The target is bacterial methionine–tRNA ligase.

Target sequence: MFDSLKSLDADKKASKTSEAAPAAAEKVAEKVDFSNVKIEPIFEEMVDFDTFAKSDFRAVKILACEAVPKSKKLLKFTLDDGERKDRVILSGIHEYYEPEELVGKTAIAIVNLPPRKMMGIDSEGMLISAVHEEDGHEGLNLLMVNDRIPAGAKLY

Starting binder sequence: QYVEYWDGDTSYVVFRDKNGNYRFVANENLKLPPPESGKPIEPKDMTPKQRAIYEKLLKELKELEQ

In silico complex, binder last:
């Protein structure tokens, strides 16, 4: 009688241990659930390499970040681009970030766009964000990279 | 070639499209960039404020084209 119960417990233990490992991994995967995510369609015309290579993407250090007066959405970034520490870029991401969480971070910018005057301020480039939709709402993540990457490092 | 006016969180742009027609658009999506990619504002749908902005920008664009 006692040995039968131990044998059954051993089978349950082995089965539960095996299921627990897959179940634990499955629970983590379910918490990171992307099934309600929508992205923009990827299928586009091919671009040749020379056209692609004209865009100049760099790592930049966020030296300062502040809200833009009379705007709820714009943040003004003062950046180290590896050559200057006074590059200004405006970005409409205030709904997603407060300035204090961004200062000292390393971001990615395209640095060779024509300057664009926004709220009376010349914006010299664009910070790169990943954008998606989830449950009918827009999601945004500013691309931030390892702080070991020096300002002005070029992306390929 | 375009001209642009910022009003708070809205960018208003006037440009001449590839067919030669003058277009008026509004951008409130400040993370996706081309100025000309905004939501079209048709003449019949312009508010008085938007019409004033459009006429100012159209004049500026035509001056740049000269």
């Amino acid at each position: 009688m006692f040995d039968s119960l131990k044998s059954l417990d051993a089978d349950k233990k082995a089965s539960k241990t095996s299921e627990a490992a897959p179940a634990a991994a499955e629970k983590v995967a379910e918490k990171v659930d992307f099934s309600n995510v929508k992205i923009e369609p990827i299928f586009e015309e091919m671009v040749d390499f020379d056209t692609f290579a004209k865009s100049d993407f760099r790592a930049v250090k966020i030296l300062a970040c502040e809200a833009v007066p009379k705007s709820k959405k714009l943040l003004k970034f003062t950046l180290d681009d590896g050559e200057r520490k006074d590059r200004v870029i405006l970005s409409g991401i205030h709904e997603y970030y407060e300035p204090e969480e961004l200062v000292g971070k390393t971001a990615i910018a395209i640095v060779n766009l024509p300057p664009r005057k926004m709220m009376g301020i010349d914006s010299e480039g664009m910070l790169i964000s990943a954008v998606h939709e989830e449950d009918g709402h827009e999601g945004l993540n500013l691309l931030m990279v390892n702080d070991r990457i020096p300002a002005g490092a070029k992306l390929y | 070639q375009y001209v642009e006016y910022w009003d708070g969180d809205t960018s208003y742009v006037v440009f001449r499209d590839k067919n030669g027609n003058y277009r008026f658009v509004a951008n409130e999506n400040l993370k996706l960039p081309p100025p000309e990619s905004g939501k079209p504002i048709e003449p019949k749908d312009m508010t008085p404020k938007q019409r004033a902005i459009y006429e100012k920008l159209l004049k500026e664009l035509k001056e740049l084209e000269q």

All structures and binding effects described here are computed predictions rather than measurements.

## Design 1

After E4A/D9A/L30F/L32V, the binder is predicted to bind far more loosely than the starting sequence, which serves as the template. Alanine can replace neither the Glu4 salt bridge to target Arg116 nor the Asp9 hydrogen bonds to target Ser71 and the Lys72–Lys73 backbone. No reliable pose emerges, so these losses are inferred.

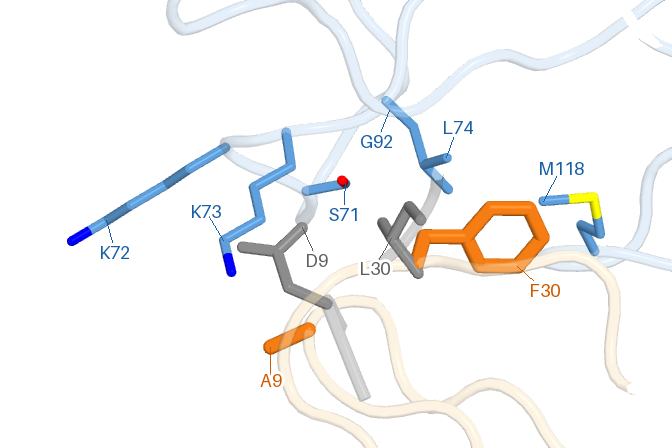
D9A/L30F overlaid on the template pose near target Ser71–Leu74, with old side chains gray, new ones orange and target residues blue. Each close-up shows one of several predicted models, with close polar atoms joined by dashes; the text follows the consensus of the predictions, so the two can differ.

## Design 2

W6E/E28W/P33Q is expected to make a far looser binder than the template. Binder Trp6 originally lies against target Met118 and Met119, a nonpolar surface that probably suits glutamate poorly. The variant cannot be placed with confidence.

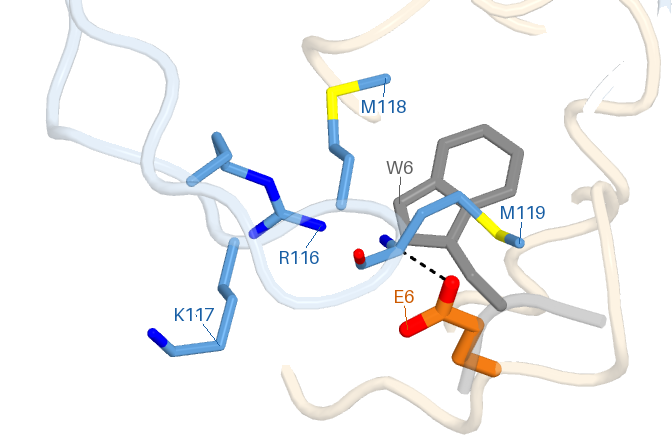
W6E beside target Arg116, Lys117, Met118 and Met119.

## Design 3

The predicted effect of E4D/P33Q/P35E is to reduce binding greatly. In the template, all three positions contact target Arg116. A shorter acid and a loop no longer stiffened by these prolines may hold it less well, though the new pose is uncertain.

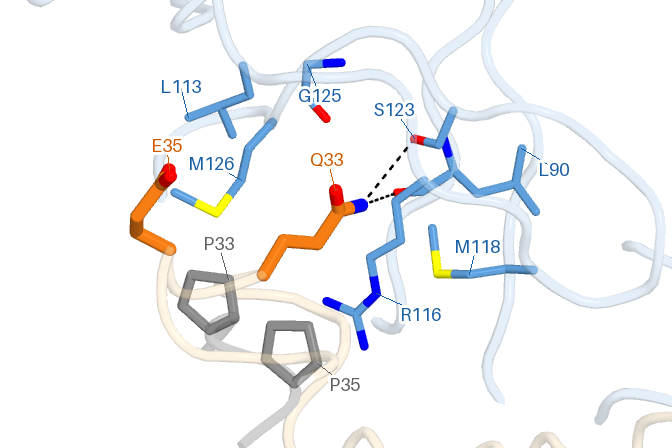
P33Q/P35E near target Leu113, Arg116 and Met126.

## Design 4

In this binder, E4K/D9L/S11G sharply reduces predicted binding. No dependable complex is obtained. Binder Lys4 would bring a like charge to target Arg116, and the Leu9 side chain cannot accept the hydrogen bonds that aspartate does.

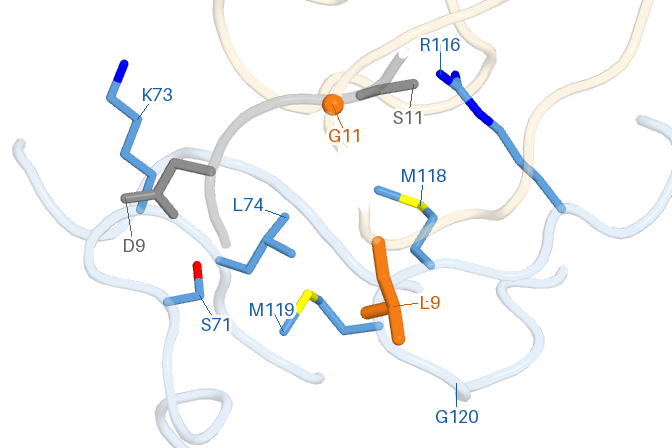
D9L/S11G overlaid on the template pose near target Ser71, Lys73 and Arg116.

## Design 5

After N29D/I41V/P48D/K49E, the binder is predicted to bind about as before, and the template is retained. Of the replaced residues, only Asn29 even grazes the target, at Glu138, and no replacement makes a lasting contact. Nearby gains and losses may cancel: binder Lys31 exchanges target Tyr96 and Leu140 for Val131, for example.

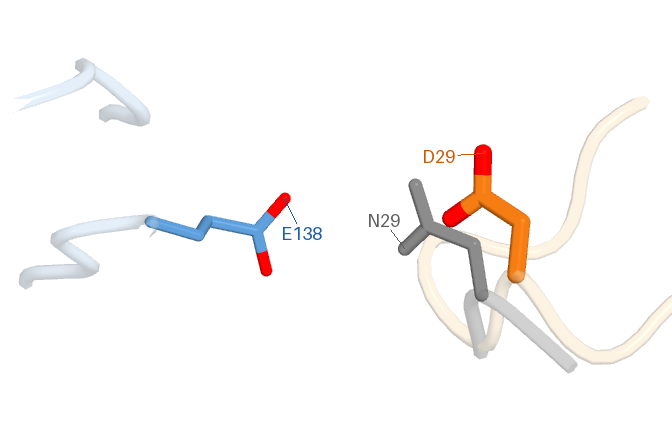
N29D beside target Glu138.

## Design 6

D9H/E28Y/N29Y yields a far looser binder than the template in the prediction. Rings replace both acids beside target Lys73, plausibly costing charge complementarity and the hydrogen bonds of binder Asp9. The new contacts are unresolved.

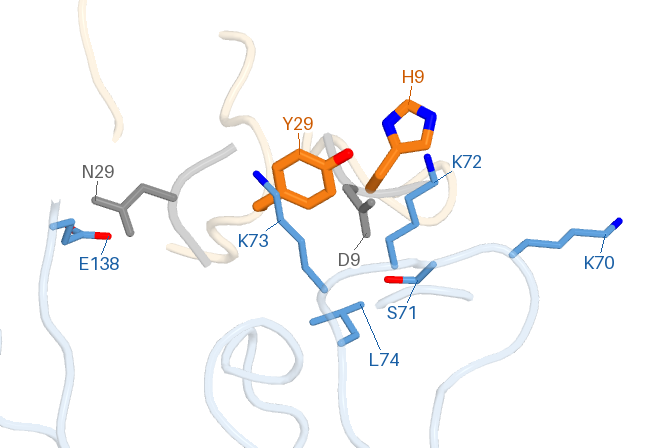
D9H/N29Y overlaid on the template pose near target Lys70–Leu74 and Glu138.

## Design 7

The computed effect of E4R/D9P/P35S is a large loss of binding. Although no clear pose results, binder Arg4 would be expected to repel target Arg116, and Pro9 offers no carboxylate to the target's Ser71–Lys73 loop.

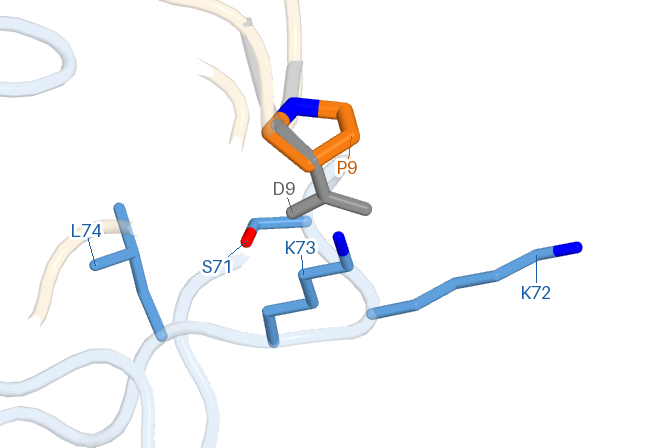
D9P overlaid on the template pose near target Ser71–Leu74.

## Design 8

Here, D9V/E28Q/P35V greatly weakens modelled binding. The binder loses negative charge beside the target's lysine-rich loop, along with a proline that rests on target Arg116. Either could matter, but the placement is too uncertain to tell.

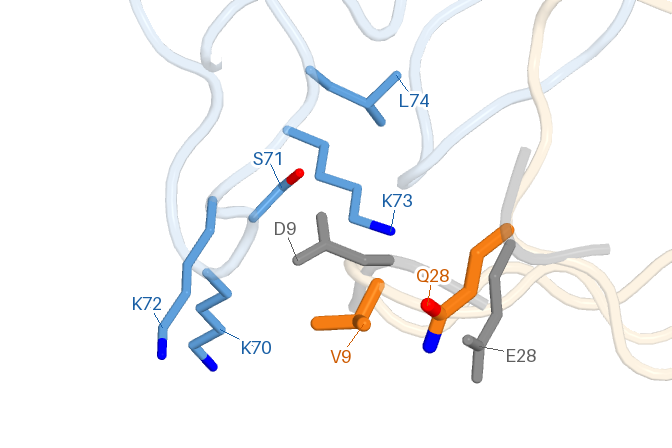
D9V/E28Q overlaid on the template pose near target Lys70–Leu74.

## Design 9

After N27D/N29D/K31R/E42D, the binder is predicted to bind far more tightly, and it becomes the template. Binder Asp27 forms a salt bridge with target Arg116 that neutral asparagine could not, and binder Ser11 gains a hydrogen bond to the same residue. Binder Arg31 keeps lysine's salt bridge to target Glu138 and contact with Leu140, while trading target Tyr96 for Gly92 and Ile93. These changes presumably outweigh placing binder Asp29 near the like charge of target Glu138. Binder Asp42 stays off the interface.

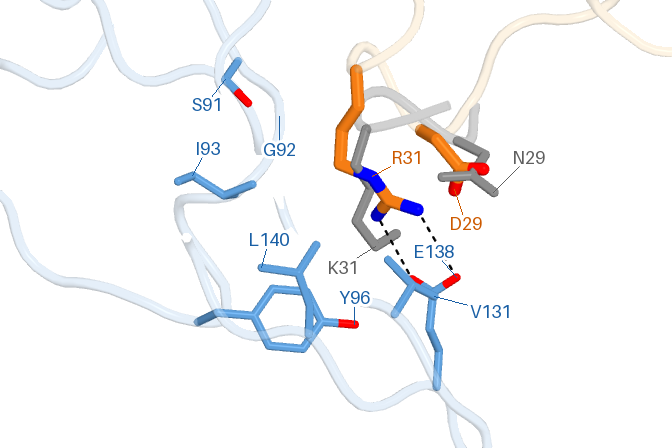
K31R/N29D near target Gly92, Ile93, Tyr96, Glu138 and Leu140.

## Design 10

D27Y/E28Q/L30Y/R31H is expected to make a far looser binder than the new template. Tyr27 cannot form a salt bridge with target Arg116, and the shorter, mostly neutral His31 is a poor partner for target Glu138. Without a trustworthy pose, this explanation is tentative.

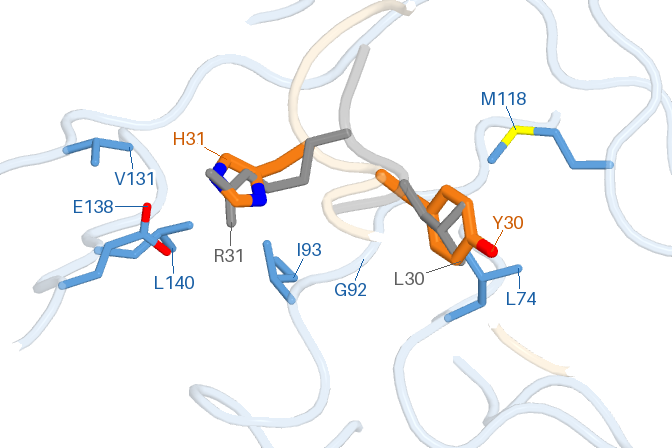
L30Y/R31H near target Leu74, Gly92, Glu138 and Leu140.

## Design 11

The predicted effect of D9G/D29I/R31L/L32K is much weaker binding. Any relief from removing binder Asp29 is apparently overwhelmed, perhaps by losing the Asp9 hydrogen bonds and the Arg31 salt bridge to target Glu138. The binder finds no well-defined position.

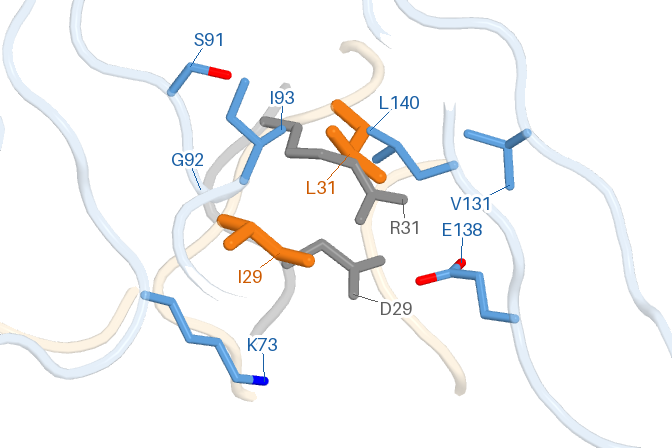
R31L/D29I near target Gly92, Ile93, Glu138 and Leu140.

## Design 12

In this binder, S11A/L32Q/P48D boosts predicted binding, and all three mutations enter the template. Binder Gln32 keeps leucine's backbone hydrogen bond to target Arg116 and adds packing against target Met126, a possible source of the gain. Binder Ala11 gives up serine's hydrogen bond to target Arg116, and binder Asp48 makes no stable contact. Binder Leu30 and Pro33 lose contact with target Met118 and Met126, respectively.

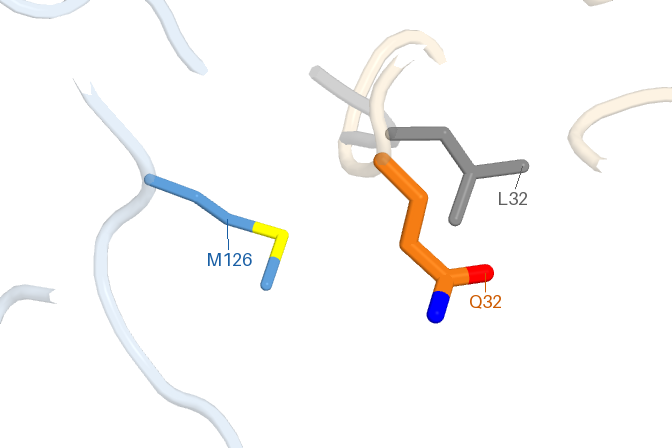
L32Q beside target Met126.

## Design 13

After D9Y/E28D/R31K, the binder is predicted to bind far more loosely than the updated template. It adopts a different pose: positions 9 and 28 leave the target's Ser71–Lys73 loop for Arg116, and binder Lys31 keeps none of arginine's contacts. Loss of the Asp9 anchor may allow this rearrangement.

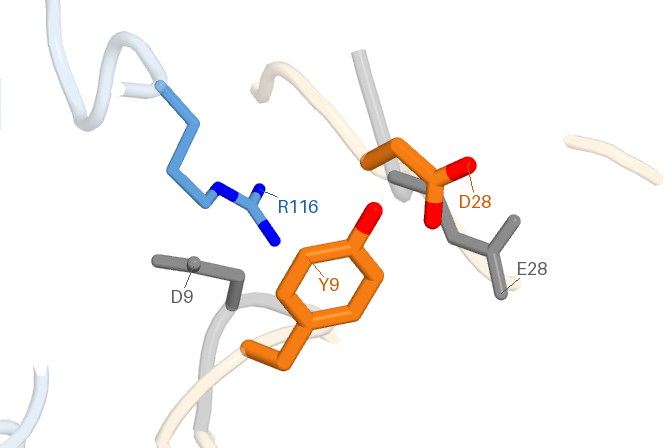
D9Y/E28D near target Arg116, with the template overlaid on the new pose.

## Design 14

A11L/L30M/R31P gives a far looser binder than the template in the calculation. Proline removes the charge that pairs with target Glu138 and may distort the neighboring backbone hydrogen bond from binder residue 30 to target Gly92. No convincing pose is available to check this.

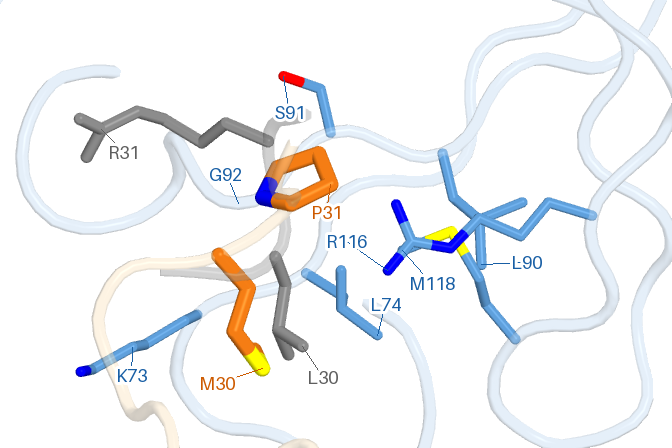
R31P/L30M near target Leu74, Ser91 and Gly92.

## Design 15

The computed effect of E28Q/L30K/P33F is to reduce binding greatly. Binder Gln28 and Lys30 preserve the backbone hydrogen bonds at those positions, but Lys30 brings a charge against nonpolar target Leu74 and Met118. Binder Phe33 meets target Met126 in place of Leu113, and binder Gln32 loses its hydrogen bond to target Arg116. These modest changes only partly explain so large a drop.

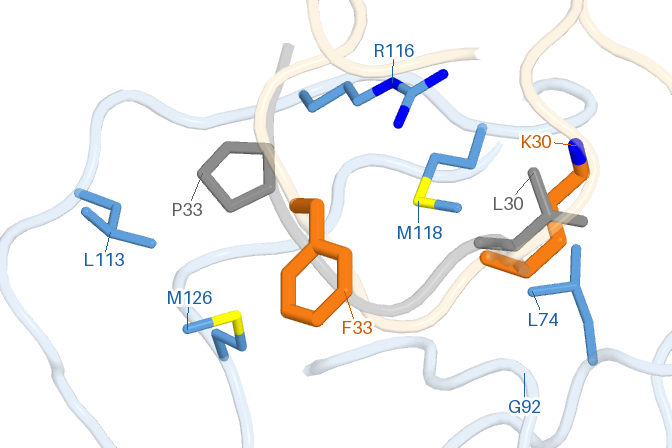
L30K/P33F near target Leu74, Leu113, Met118 and Met126.

## Design 16

Here, A11S/D27S/R31K/P40A strongly reduces predicted binding. The pose shifts, binder Ser27 loses the salt bridge to target Arg116, and binder Lys31 only brushes target Glu40, Met126 and Glu138. This is consistent with Asp27 and Arg31 contributing to the gain in design 9, without separating their roles.

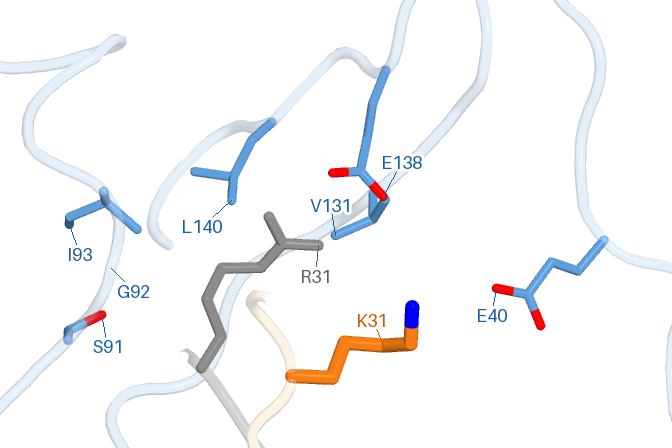
R31K near target Glu40, Gly92, Ile93, Glu138 and Leu140.

## Design 17

After E4Y/W6V/P34S, the binder is expected to bind far more loosely. In a shifted pose, binder Tyr4 rests on target Arg116 and Met118, while binder Val6 makes backbone hydrogen bonds with target Lys117 and Met119. These apparently cannot compensate for target Arg116 losing its salt bridges to binder positions 4 and 27 and its packing with position 34.

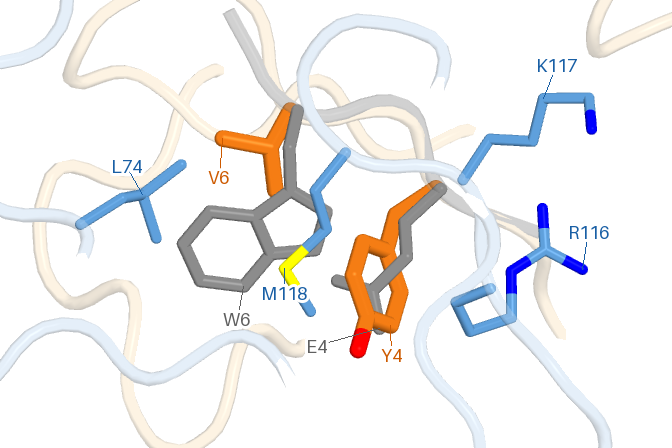
W6V/E4Y near target Arg116–Met118, with the template overlaid on the new pose.

## Design 18

L30G/R31P/P34K is predicted to make a far looser binder than the template. The binder shifts, its Gly30 and Lys34 disengage, and its Pro31 settles against target Leu74, Ser91, Gly92 and Met118. Proline thus partly replaces the Leu30 packing, but losing the salt bridges from binder positions 27 and 31 probably costs more.

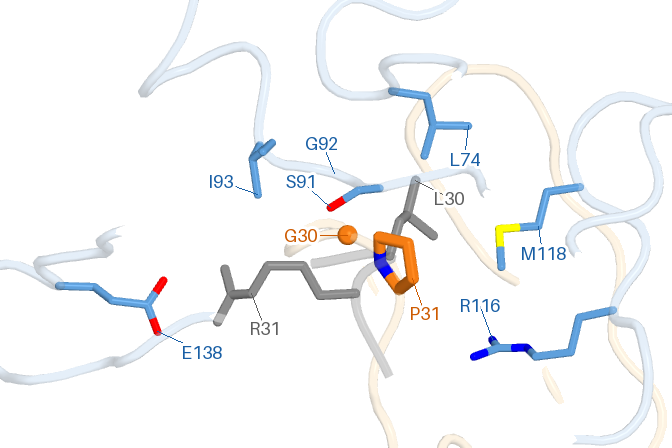
R31P/L30G near target Leu74, Gly92, Met118 and Glu138.

## Preferred design and target requirements

Design 12 has the best predicted binding, far above the start. It carries S11A/N27D/N29D/K31R/L32Q/E42D/P48D, and its interface is modelled with confidence.

Final binder sequence: QYVEYWDGDTAYVVFRDKNGNYRFVADEDLRQPPPESGKPIDPKDMTDKQRAIYEKLLKELKELEQ

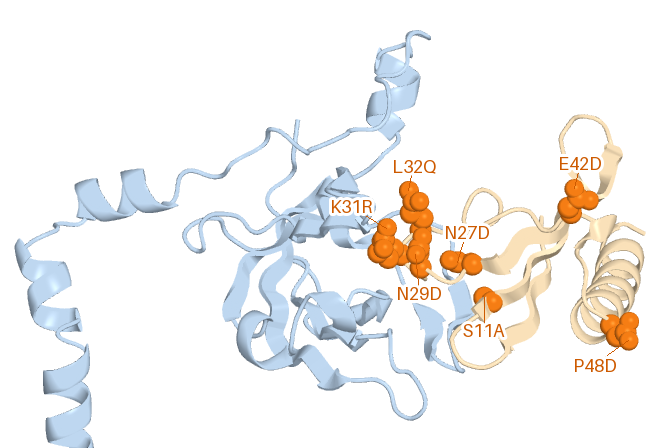
The whole complex, with the target pale blue, the binder pale orange and side chains that differ from the start as orange spheres.

Because mutations always come in groups, individual preferences are inferred. The predictions favor acids facing the target's basic patches: binder Glu4 and Asp27 at target Arg116, and binder Asp9 at the target's Ser71–Lys73 loop. They also favor arginine at binder position 31, pairing with target Glu138 while lying against Gly92, Ile93 and Leu140.

Nonpolar side chains supply further packing, with binder Trp6 on target Met118 and Met119, Leu30 on target Leu74, and Pro33 and Pro34 on target Leu113 and Arg116. Binder Gln32 reaches target Met126, and the binder backbone at positions 28, 30 and 32 adds hydrogen bonds.

Changes away from the interface, as at binder positions 42 and 48, appear tolerated. The predictions disfavor removing or reversing the anchoring charges, putting charged side chains at positions 6 or 30, and replacing Arg31 or the loop prolines at positions 33–35.